# Design review: an antibody Fv against a Bacillales GNAT family N-acetyltransferase

The target was a GNAT family N-acetyltransferase from Bacillales.

Target sequence: MEIKTGENKFYIGNDSGDPDAELHYEPTDSKLINIDHTYVSESLRGQGVGEMLVEKVVDYARQEGVQITASCPFAKKELSNRSEFEDVLATK

Starting Fv, numbered sequentially along each chain: VH: QVQLVQSGAEVKKPGASVKVSCKAFGYNFTRDVIHWVRQAPGQGLEWVGWIDISKDLTNYAQKFQGRVTMTRDTSISTAYMELSRLRSDDTAVYYCAREDRKIRALGIWGQGTMVTVSS VL: DIQMTQSPSSVSASVGDRVTIACRASESVKFYLNWYQQRPGKAPQLLIYAADYLHSGVPSRFSGSGSGTDFTLTINSLQPEDFATYYCQQMYGSRSTFGGGTKLEIK

Backbone model:
């Protein structure tokens, strides 16, 4: 199952408006992005897809030298649960 | 006003089938996931399954495999649940509920449909 | 399928009391745990999603906590309208399950 890169998002499946899973973010500062939306299709649930999307955006943040906030409840919980992500979490 | 309105009460004999409808008002039905949940008299909630309206995909609780079929008609914003080979222990109120995909929870529920199975 | 066990099955309390209700999953559901309130003769209503987020319009006396397999719903300063049955629900997998319910009765 391949994670693809789109405009301010990472996704699985079709980019044309009905993906099987996606994570969307918005730049809020020159060094800060906010994850505002995650979605995992009901048929893909329980397979670690949400975790994979969060890992992907963490890798992106490391590559770009930015930090992450999350207004999306599920992304926020995934990020705060794993200490290996602390290097990219904004302190706020 | 966003709501789900279900079909009226049904009385059936063992061995028959029942088809309950769930009509959506006040929002765009075509991207919904509709869950069906039943409740026998004096008992707890029991998840029956879901239908993804746009993808026409279903998933059913294991105990209902082979007896339940969930369908939809997007032209009239209506989801259906059909339960076949009815038994007396299928007597329950059957609810439809809309999943809010942003919060992954059932935020809007129909009023329930009483299905009574008796000889 | 993931089994959800609620305890207690019923609890008696007075207006103004603090009540806690437990929900345990047979395997980790992470934070994909919801709570519903059902008043007699009514459809269930969503209270809490993602283990600890209040649904819109839910009074702040309700709170949730937990992750993984062990979850708690807490009601602070019970009001008369809180006497109802409460259900947890996991939405971790593609098939959902509900707990058996906890009936909260007036003492």
């Amino acid at each position: 199952m391949e994670i693809k890169t789109g405009e301010n998002k990472f996704y699985i499946g079709n980019d044309s408006g009905d993906p099987d899973a996606e994570l969307h973010y918005e730049p809020t500062d020159s060094k800060l992005i906010n994850i505002d939306h995650t979605y995992v299709s009901e048929s893909l649930r329980g397979q670690g897809v949400g975790e994979m999307l969060v890992e992907k955006v963490v890798d992106y943040a490391r590559q770009e030298g930015v930090q992450i906030t999350a207004s999306c409840p599920f992304a926020k919980k995934e990020l705060s649960n794993r200490s290996e992500f602390e290097d990219v979490l904004a302190t706020k | 006003q966003v709501q789900l309105v279900q079909s009226g009460a049904e009385v059936k004999k063992p061995g028959a089938s029942v088809k309950v409808s769930c009509k959506a008002f006040g929002y765009n039905f075509t991207r919904d996931v509709i869950h069906w949940v039943r409740q026998a008299p004096g008992q707890g909630l029991e998840w029956v399954g879901w239908i993804d309206i746009s993808k026409d995909l279903t998933n059913y609780a294991q105990k209902f495999q082979g007896r339940v079929t969930m369908t939809r008609d997007t032209s009239i914003s209506t989801a259906y649940m059909e339960l076949s080979r009815l038994r007396s222990d299928d007597t329950a109120v059957y609810y439809c509920a809309r999943e809010d995909r942003k919060i992954r929870a059932l935020g809007i529920w129909g009023q329930g449909t009483m299905v009574t199975v008796s000889s | 399928d993931i089994q959800m066990t609620q305890s207690p099955s019923s609890v008696s309390a007075s207006v103004g009391d603090r009540v806690t209700i437990a929900c345990r999953a047979s395997e980790s559901v992470k934070f994909y745990l919801n709570w519903y309130q059902q008043r007699p003769g009514k459809a269930p209503q969503l209270l809490i999603y993602a283990a600890d987020y209040l649904h819109s319009g839910v009074p702040s006396r309700f709170s949730g906590s937990g992750s993984g397999t062990d979850f708690t719903l807490t009601i602070n300063s019970l009001q008369p309208e809180d006497f109802a049955t409460y259900y947890c629900q996991q939405m971790y997998g593609s098939r959902s399950t509900f707990g058996g319910g906890t009936k909260l009765e007036i003492k």

Structures and outcomes alike came from computer predictions, with nothing measured in a lab.

## 1. Heavy Ile103→Thr + heavy Arg104→Gln + light Gly93→Thr

Given these swaps, the binder was expected to bind about as well as the starting design, which stayed in place. In CDR-H3, heavy Gln104 removed a positive charge beside target Arg45 while still resting against target Arg45 and Phe74. Both threonines only grazed the target, like the residues they replaced.

Elsewhere, heavy Arg101 traded its salt bridge with target Glu42 for one with Asp18 and lost its hydrogen bond to target Tyr39, while heavy Trp50 left target Ser43. These losses may have offset any relief of repulsion.

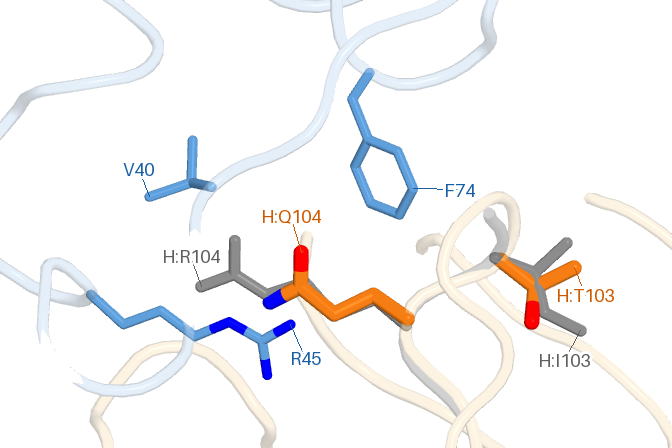
Heavy Arg104→Gln + heavy Ile103→Thr, with old side chains in gray, new ones in orange, and target Val40, Arg45 and Phe74 in blue. Here and below, any dashes link polar atoms that lie close in one sampled model; a bond that most other predictions lack is treated as absent in the text.

## 2. Heavy Glu99→Ser + heavy Arg104→Gln + light His55→Leu

The prediction for this variant was better binding, and it became the best design so far. Heavy Glu99 in CDR-H3 had formed a salt bridge with target Arg45, but at the price of sitting near the like-charged target Glu42. Serine gave up that bridge and hydrogen-bonded to Glu42, as did heavy His35. Heavy Gln104 similarly replaced repulsion from target Arg45 with a hydrogen bond. Light position 55 in CDR-L2 made no lasting contact either way.

Heavy Asp52 also ceased to crowd target Glu42, although the links from heavy Lys55 to target Asp18 and the hydrogen bond from heavy Arg101 to target Tyr39 were lost. Neutral polar groups probably suited this mixed-charge patch, but no single swap was isolated.

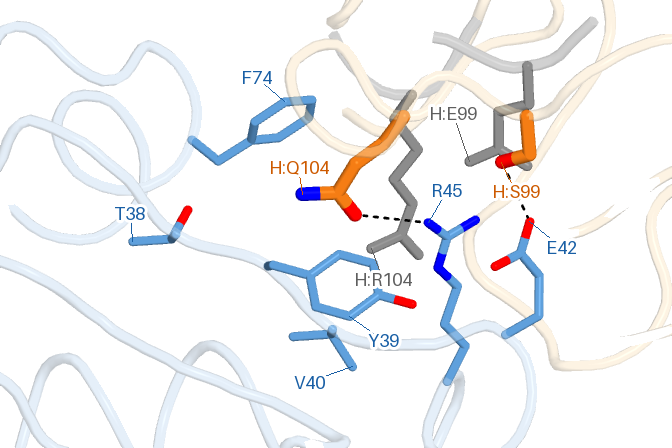
Heavy Glu99→Ser + heavy Arg104→Gln, shown with target Tyr39, Glu42, Arg45 and Phe74.

## 3. Heavy Ser99→Val + light Met91→Phe

Modeling suggested that the binder retained its affinity after these swaps, and neither was carried forward. Heavy Val99 could not keep the serine's hydrogen bond and only brushed target Glu42. In CDR-L3, light Phe91 preserved a backbone hydrogen bond to target Arg45 and added packing against it, while heavy Lys55 regained its salt bridge with target Asp18. Either these gains compensated, or the serine's hydrogen bond mattered less than the absence of an acid there.

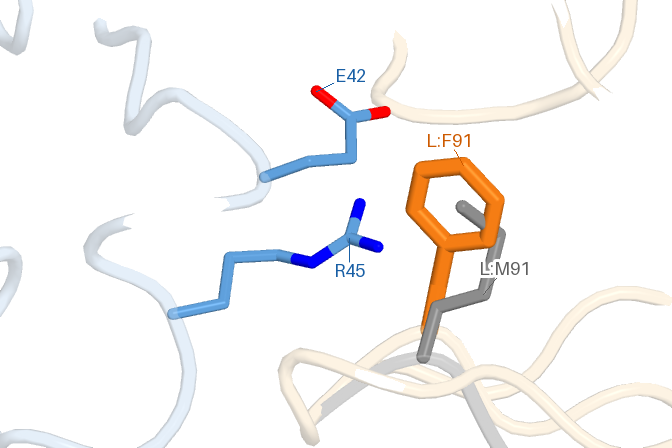
Light Met91→Phe beside target Glu42 and Arg45.

## 4. Light Phe31→Glu + light Tyr92→Val

With this pair, the binder was predicted to bind worse than the best design so far, and the variant was dropped. Light Phe31 in CDR-L1 had lain across target Phe74, Lys77 and Glu78 on a helix, whereas glutamate reached only Lys77. Light Val92 kept the main-chain hydrogen bond with target Gly46, which needs no particular side chain. Heavy Gln104 lost its hydrogen bond to target Arg45. Reduced coverage of the helix was a plausible cause.

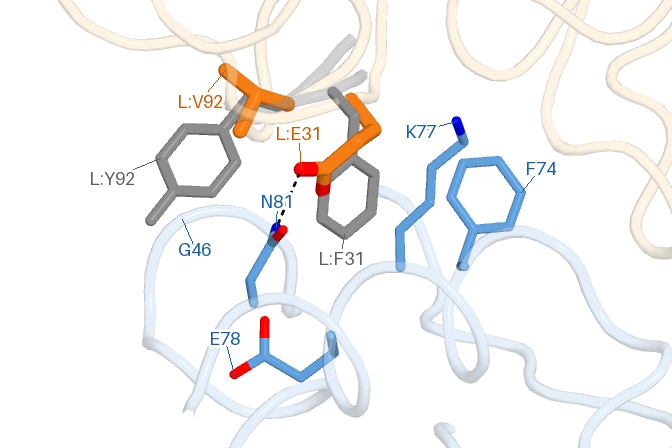
Light Phe31→Glu + light Tyr92→Val, shown with target Gly46, Phe74, Lys77 and Glu78.

## 5. Light Gly93→Thr + light Ser94→Asp

Here the computed result was better binding, and both swaps joined the best design so far. Before and after, these CDR-L3 residues made only glancing contact, light 93 with target Arg45 and Gly46, and light 94 with target Glu42 and Arg45. The contacts did not explain the gain.

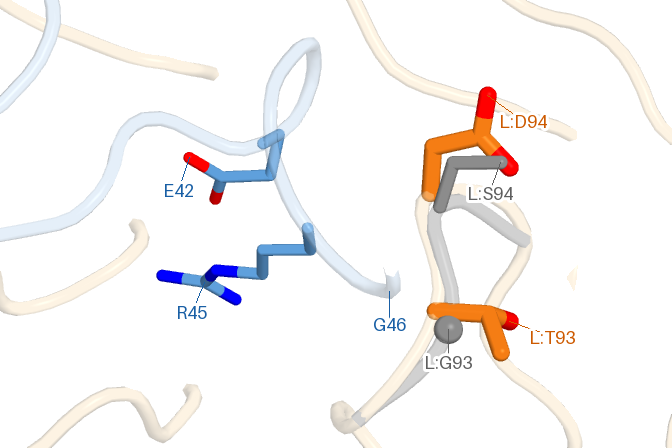
Light Gly93→Thr + light Ser94→Asp near target Glu42, Arg45 and Gly46.

## 6. Heavy Gln104→Asp + light Tyr49→Val

Modeling indicated a large loss of affinity, and these swaps were discarded. Heavy Asp104 formed a salt bridge with target Arg45 but no longer lay against target Phe74. Light Tyr49, a framework residue, had skimmed target Pro73 and Phe74, and valine skimmed only Pro73. Light Tyr53 also came away from target Lys77, while light Met91 gained a backbone hydrogen bond to target Arg45.

Both swaps withdrew contact from target Phe74, suggesting that packing around this ring was worth more than an added charge pair.

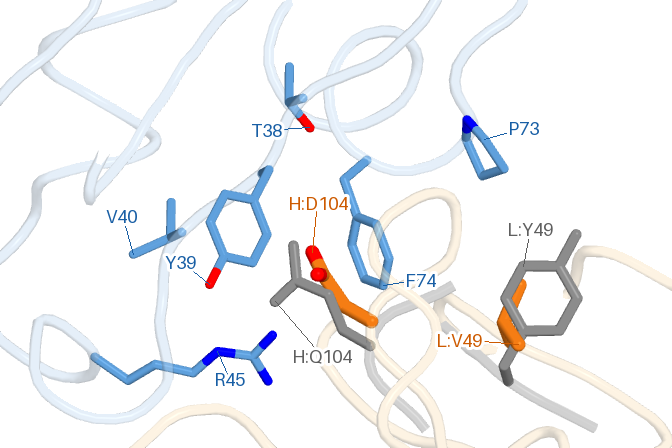
Heavy Gln104→Asp + light Tyr49→Val, shown with target Tyr39, Arg45, Pro73 and Phe74.

## 7. Heavy Ile103→Thr + light Met91→Tyr

Given this pair, the binder was expected to bind better, making it the best design so far. Light Met91 had only brushed target Glu42 and Arg45, whereas tyrosine settled against target Phe74. Heavy Thr103 remained at the fringe of that ring, as isoleucine had been.

Other CDR-H3 contacts shifted too. Heavy Arg101 gained a salt bridge with target Glu22 and a hydrogen bond to the backbone of target Pro19. Heavy Gln104 gave up packing against target Arg45 and bonded to the backbone of target Thr38. The aromatic contact and the new polar network could both have contributed.

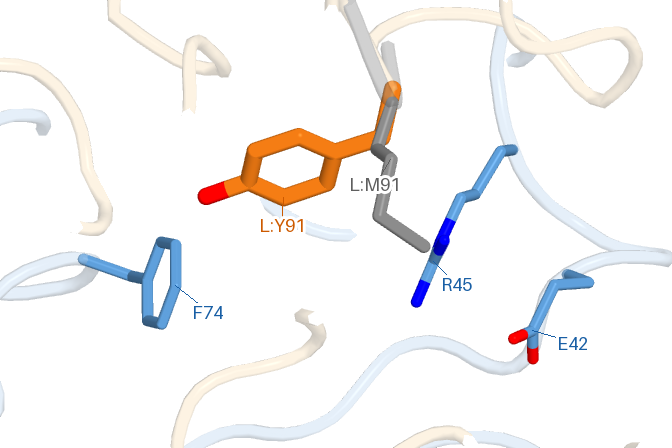
Light Met91→Tyr with target Glu42, Arg45 and Phe74.

## 8. Heavy Lys102→Phe + light Phe31→Pro

The prediction for this variant was weaker binding, so it was set aside. Light Pro31 touched target Lys77 but lost the phenylalanine's reach to target Phe74 and Glu78, and proline may also have constrained the loop. Heavy position 102 stayed peripheral, grazing target His37 but no longer Phe74.

The losses spread: heavy Gln104 left target Phe74, light Tyr49 left target Pro73, and light Tyr32 lost its hydrogen bond to target Glu78. The fit around the helix appeared to have loosened.

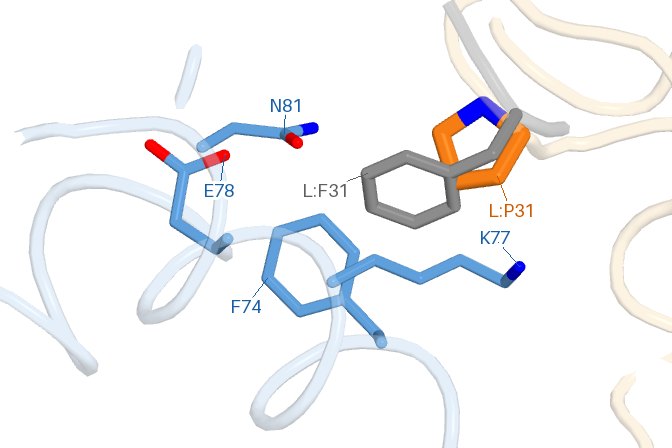
Light Phe31→Pro beside target Phe74, Lys77, Glu78 and Asn81.

## 9. Light Phe31→Leu + light Tyr49→Ser

Modeling suggested that the binder lost affinity with these swaps, and neither was kept. Although hydrophobic, light Leu31 also reached only target Lys77. Light Ser49 made no stable contact where tyrosine had covered target Pro73 and Phe74. Heavy Gln104 lost its hydrogen bond to target Arg45 and its packing against Phe74, and light Lys30 lost its salt bridge with target Glu78. Broad rings seemed to cover this helix better than smaller side chains.

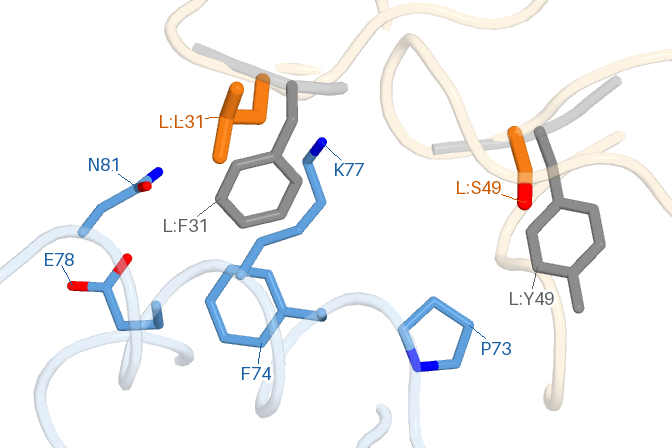
Light Phe31→Leu + light Tyr49→Ser, shown with target Pro73, Phe74, Lys77 and Glu78.

## 10. Heavy Lys55→Ile + heavy Lys102→Leu

With both lysines replaced, the binder was predicted to bind worse, and the best design so far stood. Heavy Lys55 in CDR-H2 had made a salt bridge with target Asp20 and a hydrogen bond to target Ser43, neither of which an isoleucine side chain can supply. Heavy Arg31 also lost its bridge to target Asp18. Heavy Leu102 skimmed target His37 and Phe74 just as lysine had, so heavy 55 was the likelier source of the loss.

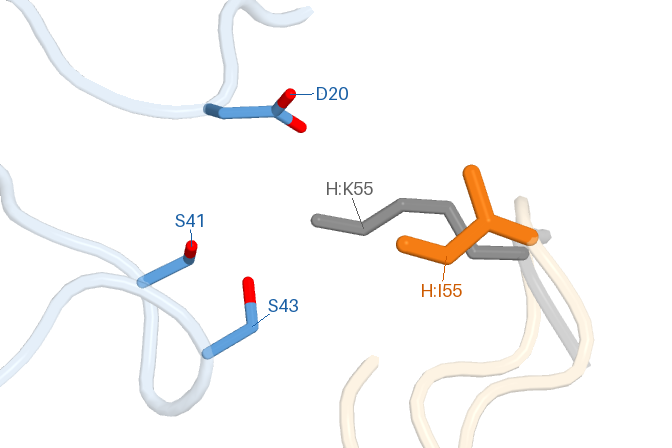
Heavy Lys55→Ile near target Asp20, Ser41 and Ser43.

## 11. Heavy Ser54→Asn + heavy Lys102→Tyr + light Arg95→Lys

Here the computed binding was about the same, and the variant was not adopted. Heavy 54 in CDR-H2 and light 95 in CDR-L3 had no persistent target contact before or after. Heavy Tyr102 leaned against target His37, which lysine had only grazed, but gave up a faint contact with target Phe74. Extra packing at this edge apparently added little.

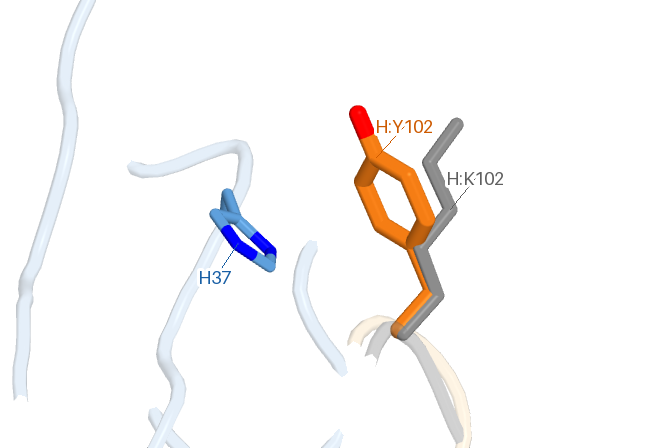
Heavy Lys102→Tyr beside target His37.

## 12. Light Tyr32→Trp + light Tyr49→Glu

Modeling pointed to lower affinity for this pair, which was dropped. Light Trp32 in CDR-L1 stayed against target Phe74 and reached target Val40, but lost the tyrosine's hydrogen bond to target Glu78. Light Glu49 kept only slight contact with target Pro73, and a carboxylate was probably a poor match for that nonpolar patch. Heavy Gln104 again lost its bond to target Arg45 and its packing against Phe74, while light Phe31 slipped off target Glu78.

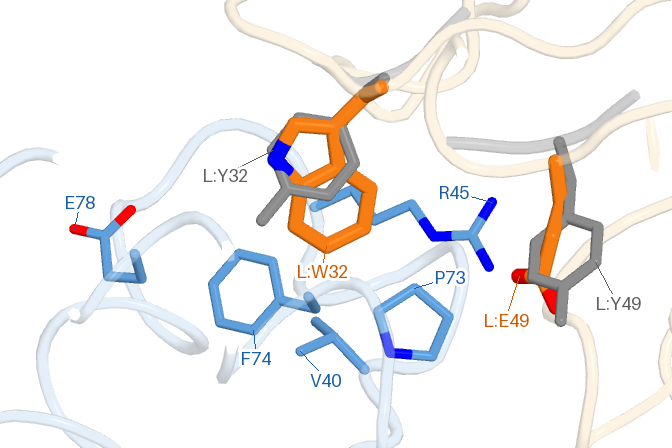
Light Tyr32→Trp + light Tyr49→Glu, shown with target Val40, Pro73, Phe74 and Glu78.

## 13. Heavy Lys55→His + heavy Ser99→Lys + light Tyr53→Asp

Given these swaps, the binder was expected to bind worse, and none was carried forward. Heavy His55 made only a hydrogen bond to target Asp20, losing the salt bridge and the bond to target Ser43. Heavy Lys99 paired with target Glu42, lay against target Tyr39 and bonded to the backbone of target Val40, but brought positive charge near target Arg45. Light Asp53 in CDR-L2 stayed on target Pro73 and exchanged packing against target Lys77 for a salt bridge.

Heavy Arg31 moved from target Asp18 to Ser16, and new contacts joined light Tyr32 to target Arg45 and the light Ala50 backbone to target Lys77. Repulsion at heavy 99, the reduced pairing at heavy 55 or the missing ring at light 53 could each have outweighed the gains.

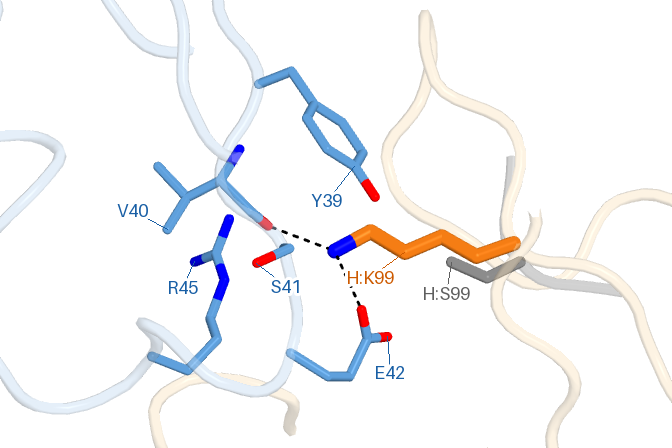
Heavy Ser99→Lys among target Tyr39, Val40, Glu42 and Arg45.

## 14. Heavy Asn28→Thr + heavy Lys55→Arg

The prediction for this variant was roughly unchanged binding, so the best design so far remained. Heavy Arg55 preserved the salt bridge with target Asp20 and the hydrogen bond to target Ser43, and added packing against Asp20. Heavy 28 in CDR-H1 had no lasting contact in either form, while heavy Arg31 shifted its bridge from target Asp18 to Asp20 and bonded to the Asp18 backbone. Either long, positive side chain seemed to serve at heavy 55.

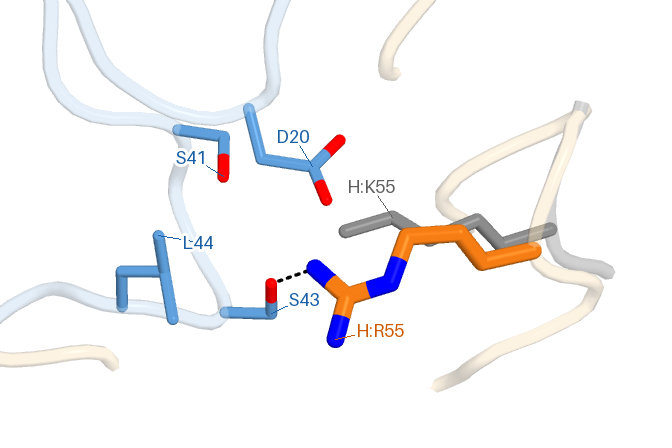
Heavy Lys55→Arg with target Asp20, Ser41, Ser43 and Leu44.

## 15. Heavy Val33→Lys + heavy Arg101→Ile

Modeling suggested a large loss of affinity, and the variant was rejected. It could not be placed reliably on the target, so its contacts were unknown. Previously, heavy Val33 in CDR-H1 had rested against target Glu42, and heavy Arg101 had engaged target Pro19, Glu22 and Tyr39. Isoleucine could not reproduce the arginine's polar bonds, and lysine may have been too long for the valine's space, but the two effects were not separated.

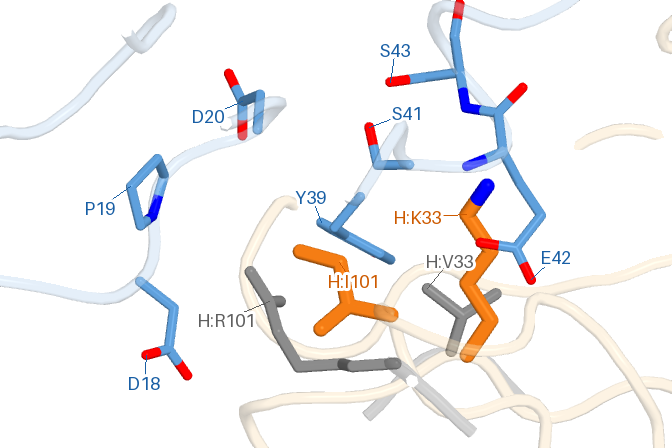
Heavy Val33→Lys + heavy Arg101→Ile laid onto the earlier design's pose, with target Asp18, Pro19, Asp20, Tyr39 and Glu42.

## The best design overall

Variant 7 was the best design, with far better predicted binding than the start. It carried heavy Glu99→Ser + heavy Ile103→Thr + heavy Arg104→Gln + light His55→Leu + light Met91→Tyr + light Gly93→Thr + light Ser94→Asp, and its interface was modeled with confidence.

Final sequence: VH: QVQLVQSGAEVKKPGASVKVSCKAFGYNFTRDVIHWVRQAPGQGLEWVGWIDISKDLTNYAQKFQGRVTMTRDTSISTAYMELSRLRSDDTAVYYCARSDRKTQALGIWGQGTMVTVSS VL: DIQMTQSPSSVSASVGDRVTIACRASESVKFYLNWYQQRPGKAPQLLIYAADYLLSGVPSRFSGSGSGTDFTLTINSLQPEDFATYYCQQYYTDRSTFGGGTKLEIK

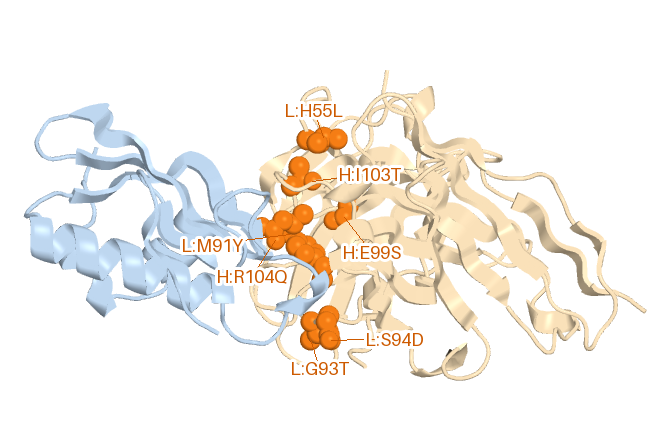
The whole final complex, with the target in pale blue, the binder in pale orange and the side chains that differ from the start as orange spheres.

## What this target wants from a binder

Because swaps always came in groups, these preferences are inferences. Around the target helix bearing Pro73, Phe74, Lys77 and Glu78, the predictions favored aromatic side chains: light Phe31, Tyr32, Tyr49, Tyr53 and Tyr91. Every variant that replaced light Phe31 or Tyr49 lost predicted affinity. Salt bridges flanked these rings, from light Lys30 to target Glu51 and Glu78, and from light Asp52 to target Lys77.

Near target Glu42 and Arg45, the predictions favored neutral residues: a small one at heavy 99 and glutamine at heavy 104, with heavy Val33, His35 and Trp50 surrounding target Glu42. Opposite target Asp18, Asp20 and Glu22, they favored long, positive side chains: heavy Arg31, lysine or arginine at heavy 55, and heavy Arg101.

The predictions argued against either charge at heavy 99, where attracting one target neighbor meant repelling the other, and against nonpolar replacements at heavy 55 or 101. They also disfavored giving up packing on the helix, especially around target Phe74, in exchange for a new salt bridge.